# Side-chain replacements in an antibody Fv against glycine cleavage system H protein

The target is glycine cleavage system H protein from Flavobacteriaceae.

Target sequence: MLQVPKNRYYTKDHLWLQKIGIYDFYVGITDFGQKELGTIDLIELTPKKKLLKEGTSWGVVYGINNILNLMTPFDCVILERNEELQKHITYINTAPYKYWFAILSSKIETASLLTYQEYKELTQ

Starting Fv, with VH and VL each numbered sequentially: VH: EVKLVESGGGLVKPGGSLKLSCAASGFTVSDYNISWVRQTPEKRLEWVATIDGNDGDVYSLDSVKGRFTFFRDNARNTLYLQMSSLRSEDTAMYFCSRLLFLKPKSYWGQGTLVTVSS VL: DVLMTQTPLSLPVGLGDQASISCRSSQSLVDGTGDNYLEWYLQKPGQSPKLLIYKASNRASGVPDRFSGSGSGTDFTLKISRVEAEDLGVYYCFQDKRLPRTFGGGTKLEIK

Backbone model:
Amino acid sequence: MLQVPKNRYYTKDHLWLQKIGIYDFYVGITDFGQKELGTIDLIELTPKKKLLKEGTSWGVVYGINNILNLMTPFDCVILERNEELQKHITYINTAPYKYWFAILSSKIETASLLTYQEYKELTQ
Amino acid sequence: EVKLVESGGGLVKPGGSLKLSCAASGFTVSDYNISWVRQTPEKRLEWVATIDGNDGDVYSLDSVKGRFTFFRDNARNTLYLQMSSLRSEDTAMYFCSRLLFLKPKSYWGQGTLVTVSS
Amino acid sequence: DVLMTQTPLSLPVGLGDQASISCRSSQSLVDGTGDNYLEWYLQKPGQSPKLLIYKASNRASGVPDRFSGSGSGTDFTLKISRVEAEDLGVYYCFQDKRLPRTFGGGTKLEIK
């Protein structure tokens, strides 16, 4: 069964966002996203403090079955990258909602993001 | 079955106040982003606000900020729109809706009519 | 704000004719993955709007295949291949990419 935690926002491109401040979010890939990738063996993330325009890539996740480009759905800044990901990369496959990729800062209107139920309906 | 039912419309003078309700059934209001949309007498459709399902944050037209207050009662599974300082340009049929572009369905109520006239 | 311009404002047709409605947006509605945040609605007299087309070209549930949507970015078209009496009403395009969300001004489809 695919997990879709209730306490997060989602995008159609299989990112989850968890609000941690007024403008700040943890971001990672969803359980659906990691299943489509298969076993993940490499993650490349853009340098922090870079201003990103809506629709630009901030990273790539390489799995044995597929590649996922991490596309920002809104204008944002990468504040931090999770430096521990490469050391424990397979944990993304088993606990995707625990292992965040980055902290994003954005004035995104959260009504433009999917609720957990809306995301469940999209992926099922 | 998903249903949205608006109520509370009526005739009110400029500067007056009115409270609209959007009663939902067949789904939990806090699981979805839900919008208010109004239709003017000229049949123009205008998005008014969307209420975030997660936190209940409200995003609305600038023209209604400070005059319209949106809130959600999860126990009653109902959204409310408190209108104040009403103007003639607020005259419209008010709908609530689940407006999600990714889905092959959208859900709209039947609307409730608000008339602002001397 | 994203301005949505529909043409024509009124479209008289004979039953069985083809109808074509244009919608242009003042800003691009396509995202980096190629999805267009453009919908078409039909409002029949006395009814709420009903979704016809989502993502510019996908028919909503229960919508007959005589309805088709096309276009990308800023220029979109709704076509009805054989107009039936039940198709009469006002058609609206709608963008869901930017807040405020905005509708086109409507196109009334009516019998000539």

Every structure and every effect on binding described here comes from computation, not from an experiment.

1. The binder is modified through VH D55L, and its predicted affinity for the target holds about steady. In the starting design, this CDR-H2 aspartate hydrogen bonds to target Y9 and forms a salt bridge with target K19. Leucine can do neither, but it rests against Y9. The new nonpolar contact may roughly make up for the lost polar ones. The starting design remains the parent, the design on which the next variant is built.

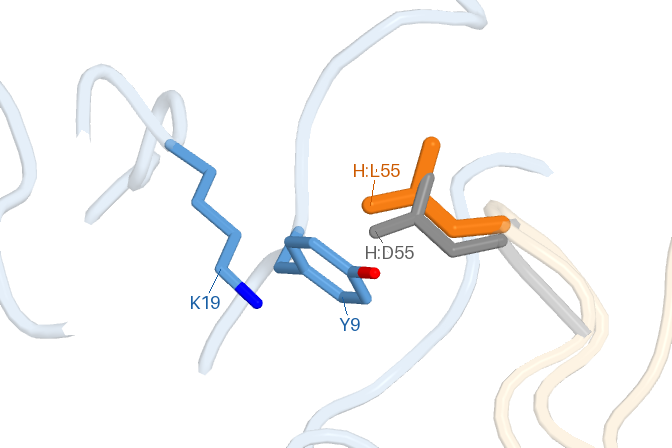
VH D55L, with the old side chain in gray, the new one in orange, and target Y9 and K19 in blue. Here and below, any dashes link polar atoms that lie close in one sampled model; the text follows the consensus of the predictions, so the two can differ.

2. VL D31K seems to diminish predicted affinity sharply. The parent's aspartate, in CDR-L1, forms a salt bridge with target K12, which VL T33 and VL D35 also contact. The variant cannot be placed on the target with confidence, so its contacts are unknown. A likely cause is the charge reversal, which puts a positive side chain where the loop receives a positive partner. The replacement is dropped.

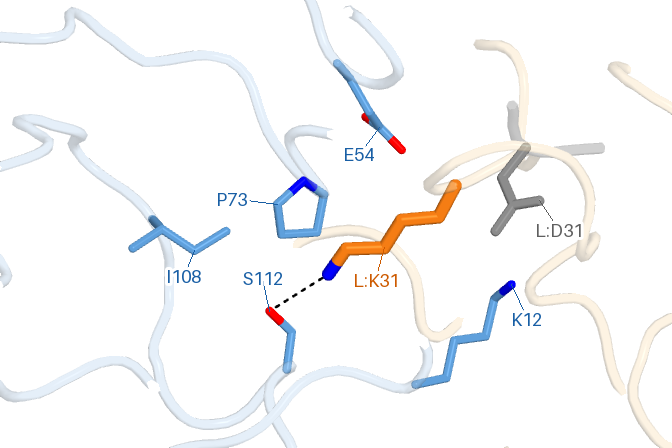
VL D31K, shown with target K12, E54, P73, I108 and S112.

3. Relative to the parent, VH D57G together with VL L99D is predicted to disfavor complex formation. Glycine in CDR-H2 gives up the salt bridge to target K19. In CDR-L3, the new aspartate still lies against target E109, as leucine did, but now brings negative charge close to negative charge. VH N33 picks up a contact with target A111. Either the lost attraction or the added repulsion could explain the decline, and neither replacement is kept.

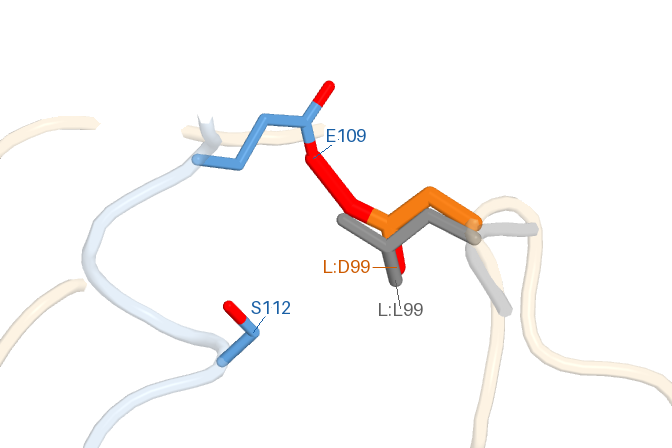
VL L99D beside target E109 and S112.

4. The model suggests that VL R101T leaves affinity for the target lower than before. The CDR-L3 arginine hydrogen bonds to target S112, whereas threonine makes no lasting contact with the target. Threonine can form hydrogen bonds too, so the problem is probably reach: its hydroxyl sits much closer to the backbone than the tip of an arginine does. The parent keeps VL R101.

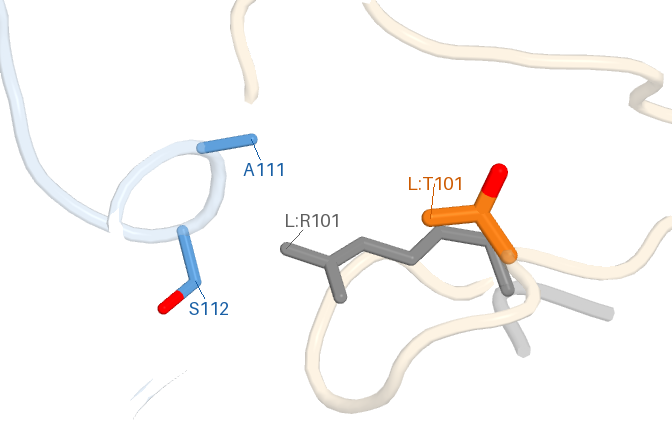
VL R101T with target A111 and S112.

5. With VL L99F, the binder's predicted affinity for the target rises. Leucine at this CDR-L3 position touches only target E109. Phenylalanine keeps that contact and extends to target A111 and S112, while VH N33 also comes against A111. The broad, uncharged ring appears to cover more of this target loop without the repulsion that aspartate would bring to the same spot. This variant becomes the parent.

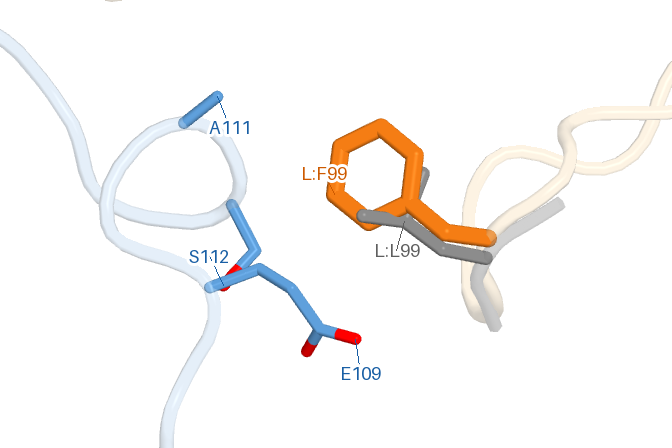
VL L99F with target E109, A111 and S112.

6. Pairing VH K103I with VL D35W seems to diminish computed affinity. In CDR-H3, isoleucine trades the lysine's salt bridge with target E121 for packing against E121 and L122. In CDR-L1, tryptophan stays in contact with target K12 but cannot pair with its charge as aspartate does. Nonpolar contact looks like a poor substitute for charge pairing at one or both sites, though their shares cannot be separated. Both replacements are discarded.

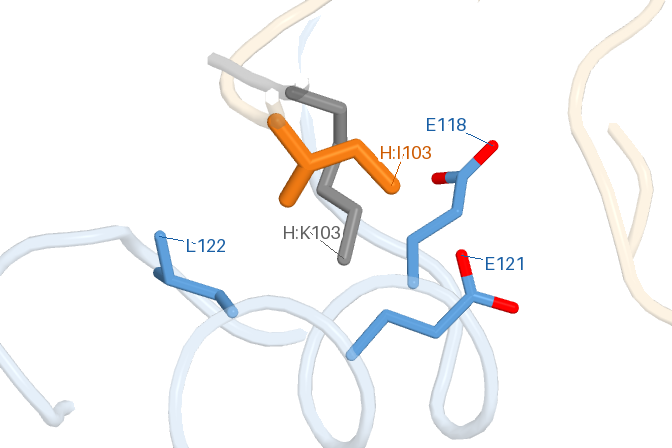
VH K103I with target E118, E121 and L122.

7. Compared with the parent, VH N33H is predicted to favor complex formation. The CDR-H1 asparagine hydrogen bonds to the backbone of target A111 and L113. Histidine keeps the L113 bond, the packing against A111 and the bond from its own backbone to target E118, and it adds contact with target T115. VH D52 takes over the bond to the A111 backbone, while VH L100 loses touch with target L114. A compact ring that both packs and hydrogen bonds seems to suit this site, and the replacement joins VL L99F in the parent.

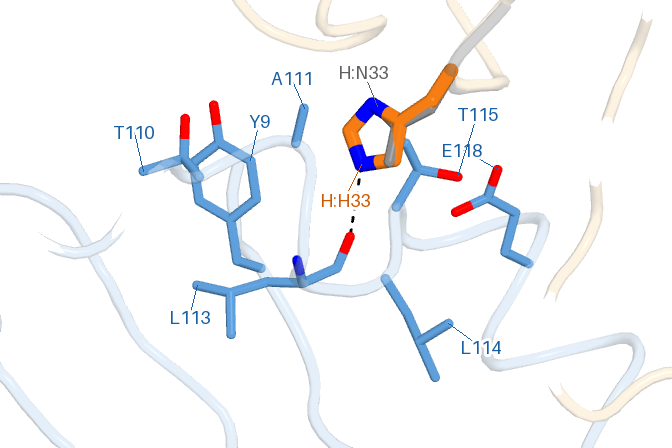
VH N33H among target residues including A111, L113, T115 and E118.

8. The calculation suggests that VH D52V leaves affinity lower than the parent's. This CDR-H2 aspartate hydrogen bonds to target Y9, T110 and the backbone of A111. Valine touches the same residues but has no polar group to bond with them, and VL F99 also loses its contact with target S112. Filling the space is apparently not enough among these polar partners. The parent is unchanged.

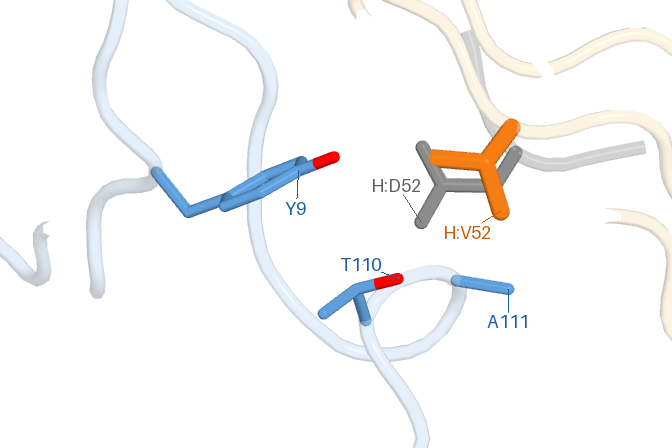
VH D52V with target Y9, T110 and A111.

9. The binder is altered through VH Y32G and VH L102V, and its predicted affinity falls steeply. The CDR-H1 tyrosine lies against Q117, E118 and E121 on a target helix and hydrogen bonds to E121, while the CDR-H3 leucine touches target K12. No reliable bound arrangement emerges for the variant. Both replacements shorten a contacting side chain, and glycine may also loosen its loop, but the loss cannot be assigned to either alone. Neither is carried forward.

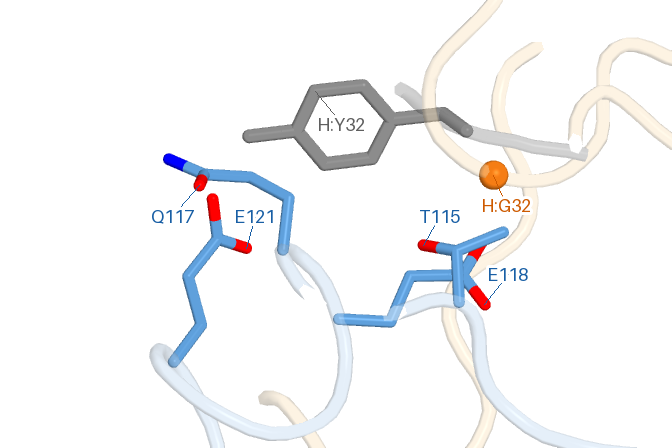
VH Y32G laid onto the parent's pose, with target T115, Q117, E118 and E121.

10. VH D52K combined with VL R98L seems to weaken modelled binding greatly. Lysine retains a hydrogen bond to target T110 and packs against T110 and A111, but loses the aspartate's contacts with target Y9 and its bond to the A111 backbone. Leucine in CDR-L3 gives up the salt bridge to target E54, and that glutamate now sits near the like charge of VL D31. A poor fit for the long lysine, a worse charge balance around E54, or both may be responsible. The parent stands.

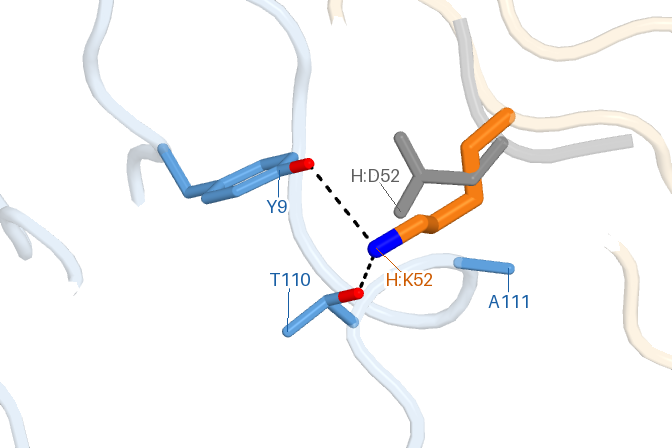
VH D52K with target Y9, T110 and A111.

11. Relative to the parent, VH Y32K is predicted to disfavor complex formation strongly. The tyrosine's packing along target Q117, E118 and E121 is at stake again, this time with no accompanying replacement. Lysine might look like a good partner for the glutamates, yet the model finds no trustworthy placement for the variant. This suggests that the flat ring and its hydroxyl offer something a flexible positive side chain cannot. The tyrosine stays.

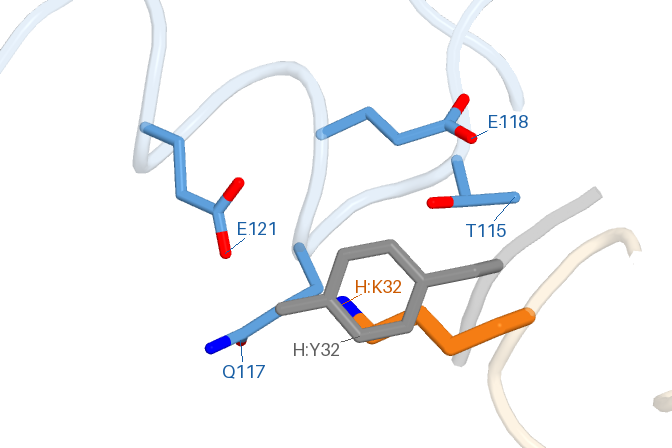
VH Y32K overlaid on the parent's pose, with target T115, Q117, E118 and E121.

12. The model suggests that VH R98E with VL D35E leaves affinity far lower than before. In the parent, VH R98 in CDR-H3 forms a salt bridge with target E121, and VL D35 forms one with target K12. The variant's complex is too uncertain for its contacts to be read. Reversing the charge opposite E121 is the more obvious suspect, since the VL replacement only lengthens an acidic side chain, but neither is tested alone. Both are dropped.

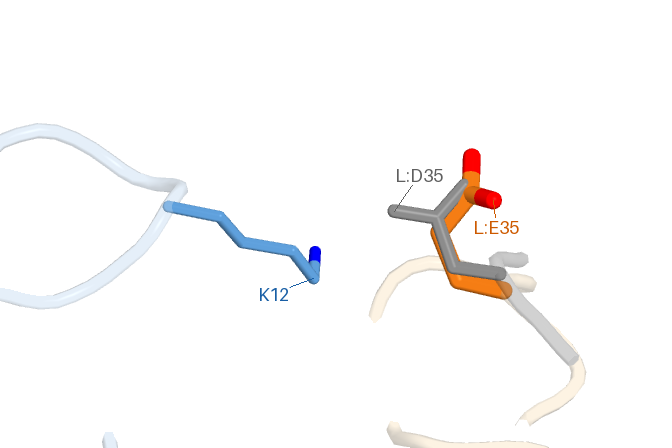
VL D35E laid onto the parent's pose, with target K12.

13. With VH H33W and VL D35N, the binder's predicted affinity drops a long way. The parent's histidine fits against target A111 and T115 and bonds to the backbone of L113, while its aspartate pairs with target K12. Tryptophan adds considerable bulk at the first site, and asparagine removes the charge at the second. Either could disturb the interface, and with no dependable structure this variant alone cannot tell them apart. The parent is retained.

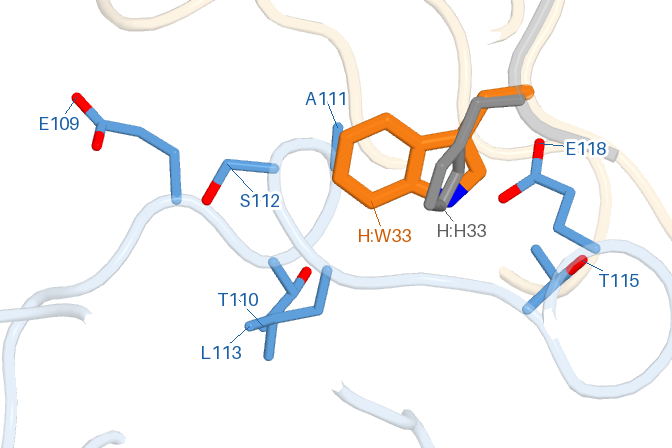
VH H33W overlaid on the parent's pose, with target residues including A111, L113 and T115.

14. VH H33W on its own seems to diminish predicted affinity severely. Again the Fv has no well-defined position on the target, so tryptophan is sufficient for a large loss, while the effect of VL D35N remains unknown. Asparagine and histidine both fit here and bond to the backbone of target L113. The larger indole probably crowds that stretch of the target or cannot line up for the same bond. Histidine stays.

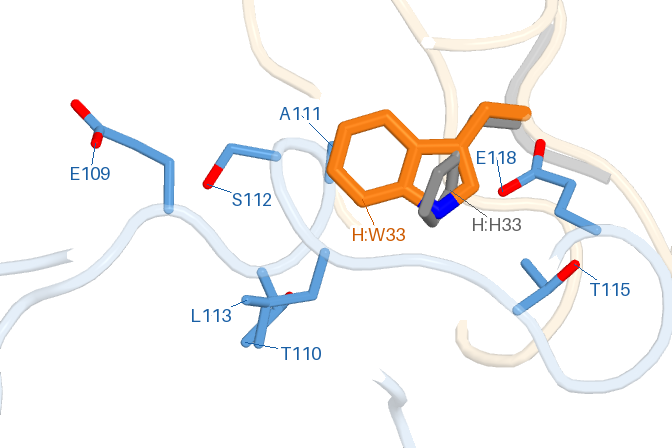
VH H33W as a single replacement, laid onto the parent's pose near target A111, L113, T115 and E118.

15. Set against the parent, VH Y32N is expected to disfavor complex formation. Asparagine only grazes target T115, Q117 and E118, and the tyrosine's packing and hydrogen bond with target E121 are gone. The penalty is smaller than with lysine, but it points the same way: this position seems to need the reach and surface of the tyrosine, and polarity alone does not supply them. The replacement is not kept.

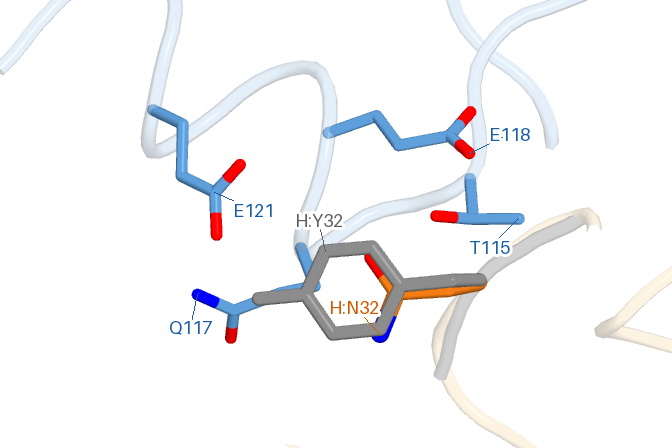
VH Y32N with target T115, Q117, E118 and E121.

16. According to the model, VH N54Y leaves affinity much lower than before. The CDR-H2 asparagine hydrogen bonds to the backbone of target R8 and rests against target Y9. The variant yields no convincing complex, so there are no new contacts to explain the result. One possibility is that a site so close to the target's backbone has too little room for a tyrosine. The parent keeps its asparagine.

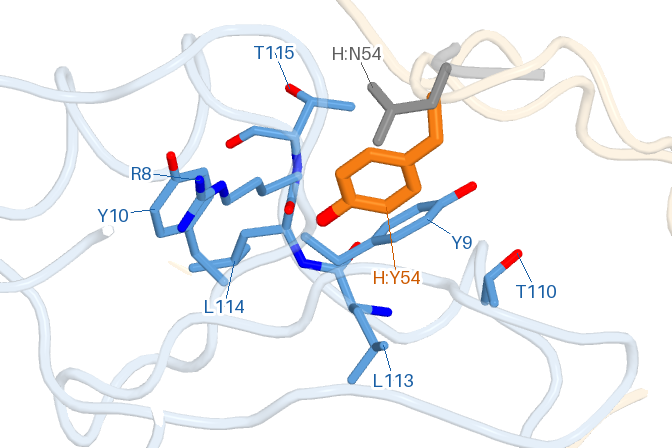
VH N54Y laid onto the parent's pose, with target residues including R8, Y9 and Y10.

17. The binder is modified through VH D52S and VH L100F, and its predicted affinity rises. Serine keeps the hydrogen bond to target T110 and packs against T110 and A111, giving up the bonds to target Y9 and the A111 backbone. The backbones of VH G53 and VH D55 now bond to Y9, and VH T50 touches A111. In CDR-H3, phenylalanine keeps the leucine's contact with target E118 and also reaches target L114. Lost along the way are the VH H33 backbone bond to E118, the VH R98 salt bridge with target E121, and the packing of VL D35 against target K12. The small serine may let CDR-H2 settle closer, and the ring may fill space that leucine leaves open, but neither can be credited separately. Both are kept.

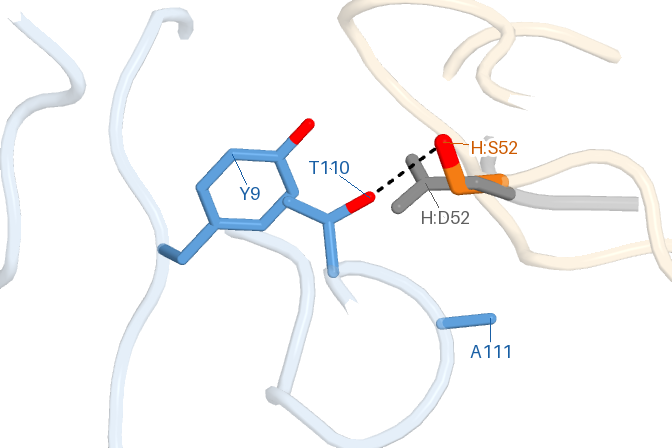
VH D52S with target Y9, T110 and A111.

The best design overall is this last variant, which carries VH N33H, VH D52S, VH L100F and VL L99F. It is predicted to bind far better than the starting design, and its interface is modelled with confidence.

Final Fv: VH: EVKLVESGGGLVKPGGSLKLSCAASGFTVSDYHISWVRQTPEKRLEWVATISGNDGDVYSLDSVKGRFTFFRDNARNTLYLQMSSLRSEDTAMYFCSRLFFLKPKSYWGQGTLVTVSS VL: DVLMTQTPLSLPVGLGDQASISCRSSQSLVDGTGDNYLEWYLQKPGQSPKLLIYKASNRASGVPDRFSGSGSGTDFTLKISRVEAEDLGVYYCFQDKRFPRTFGGGTKLEIK

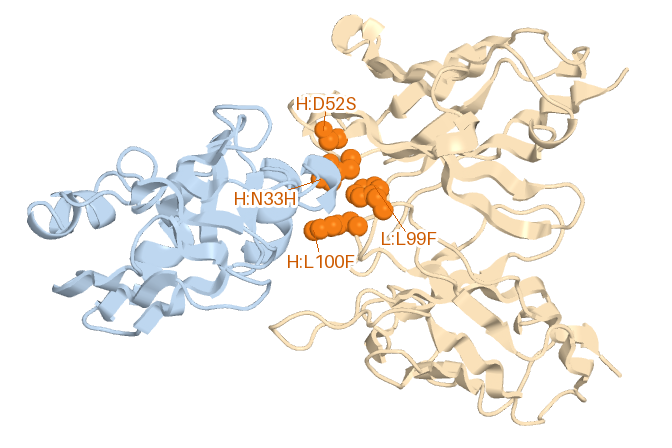
The whole final complex, with the target in pale blue, the binder in pale orange, and the side chains that differ from the start as orange spheres.

Against this target, the predictions favor close packing along the stretch from E109 to T115. Phenylalanine suits VL 99, and histidine suits VH 33, where it combines packing with a hydrogen bond to the target's backbone. VH 52 appears to prefer a short polar side chain that bonds to target T110, with serine doing best in combination with phenylalanine at VH 100. On either side, the predictions favor keeping tyrosine at VH 32 against the target helix and asparagine at VH 54 beside target Y9. VL 101 seems to need arginine's reach, although its bond to target S112 is not seen in the final complex.

They also favor complementary charge, most clearly an acidic residue at VL 31 facing target K12. Variants with paired replacements give less direct support for keeping VL D35 near target K12, VH D57 near target K19, VL R98 near target E54, and VH R98 and K103 near target E121. Not every salt bridge is needed, since VH 55 tolerates leucine. The changes to avoid are charge reversals at these sites, an acid next to target E109, very bulky rings at VH 33 or VH 54, and removal of the ring at VH 32.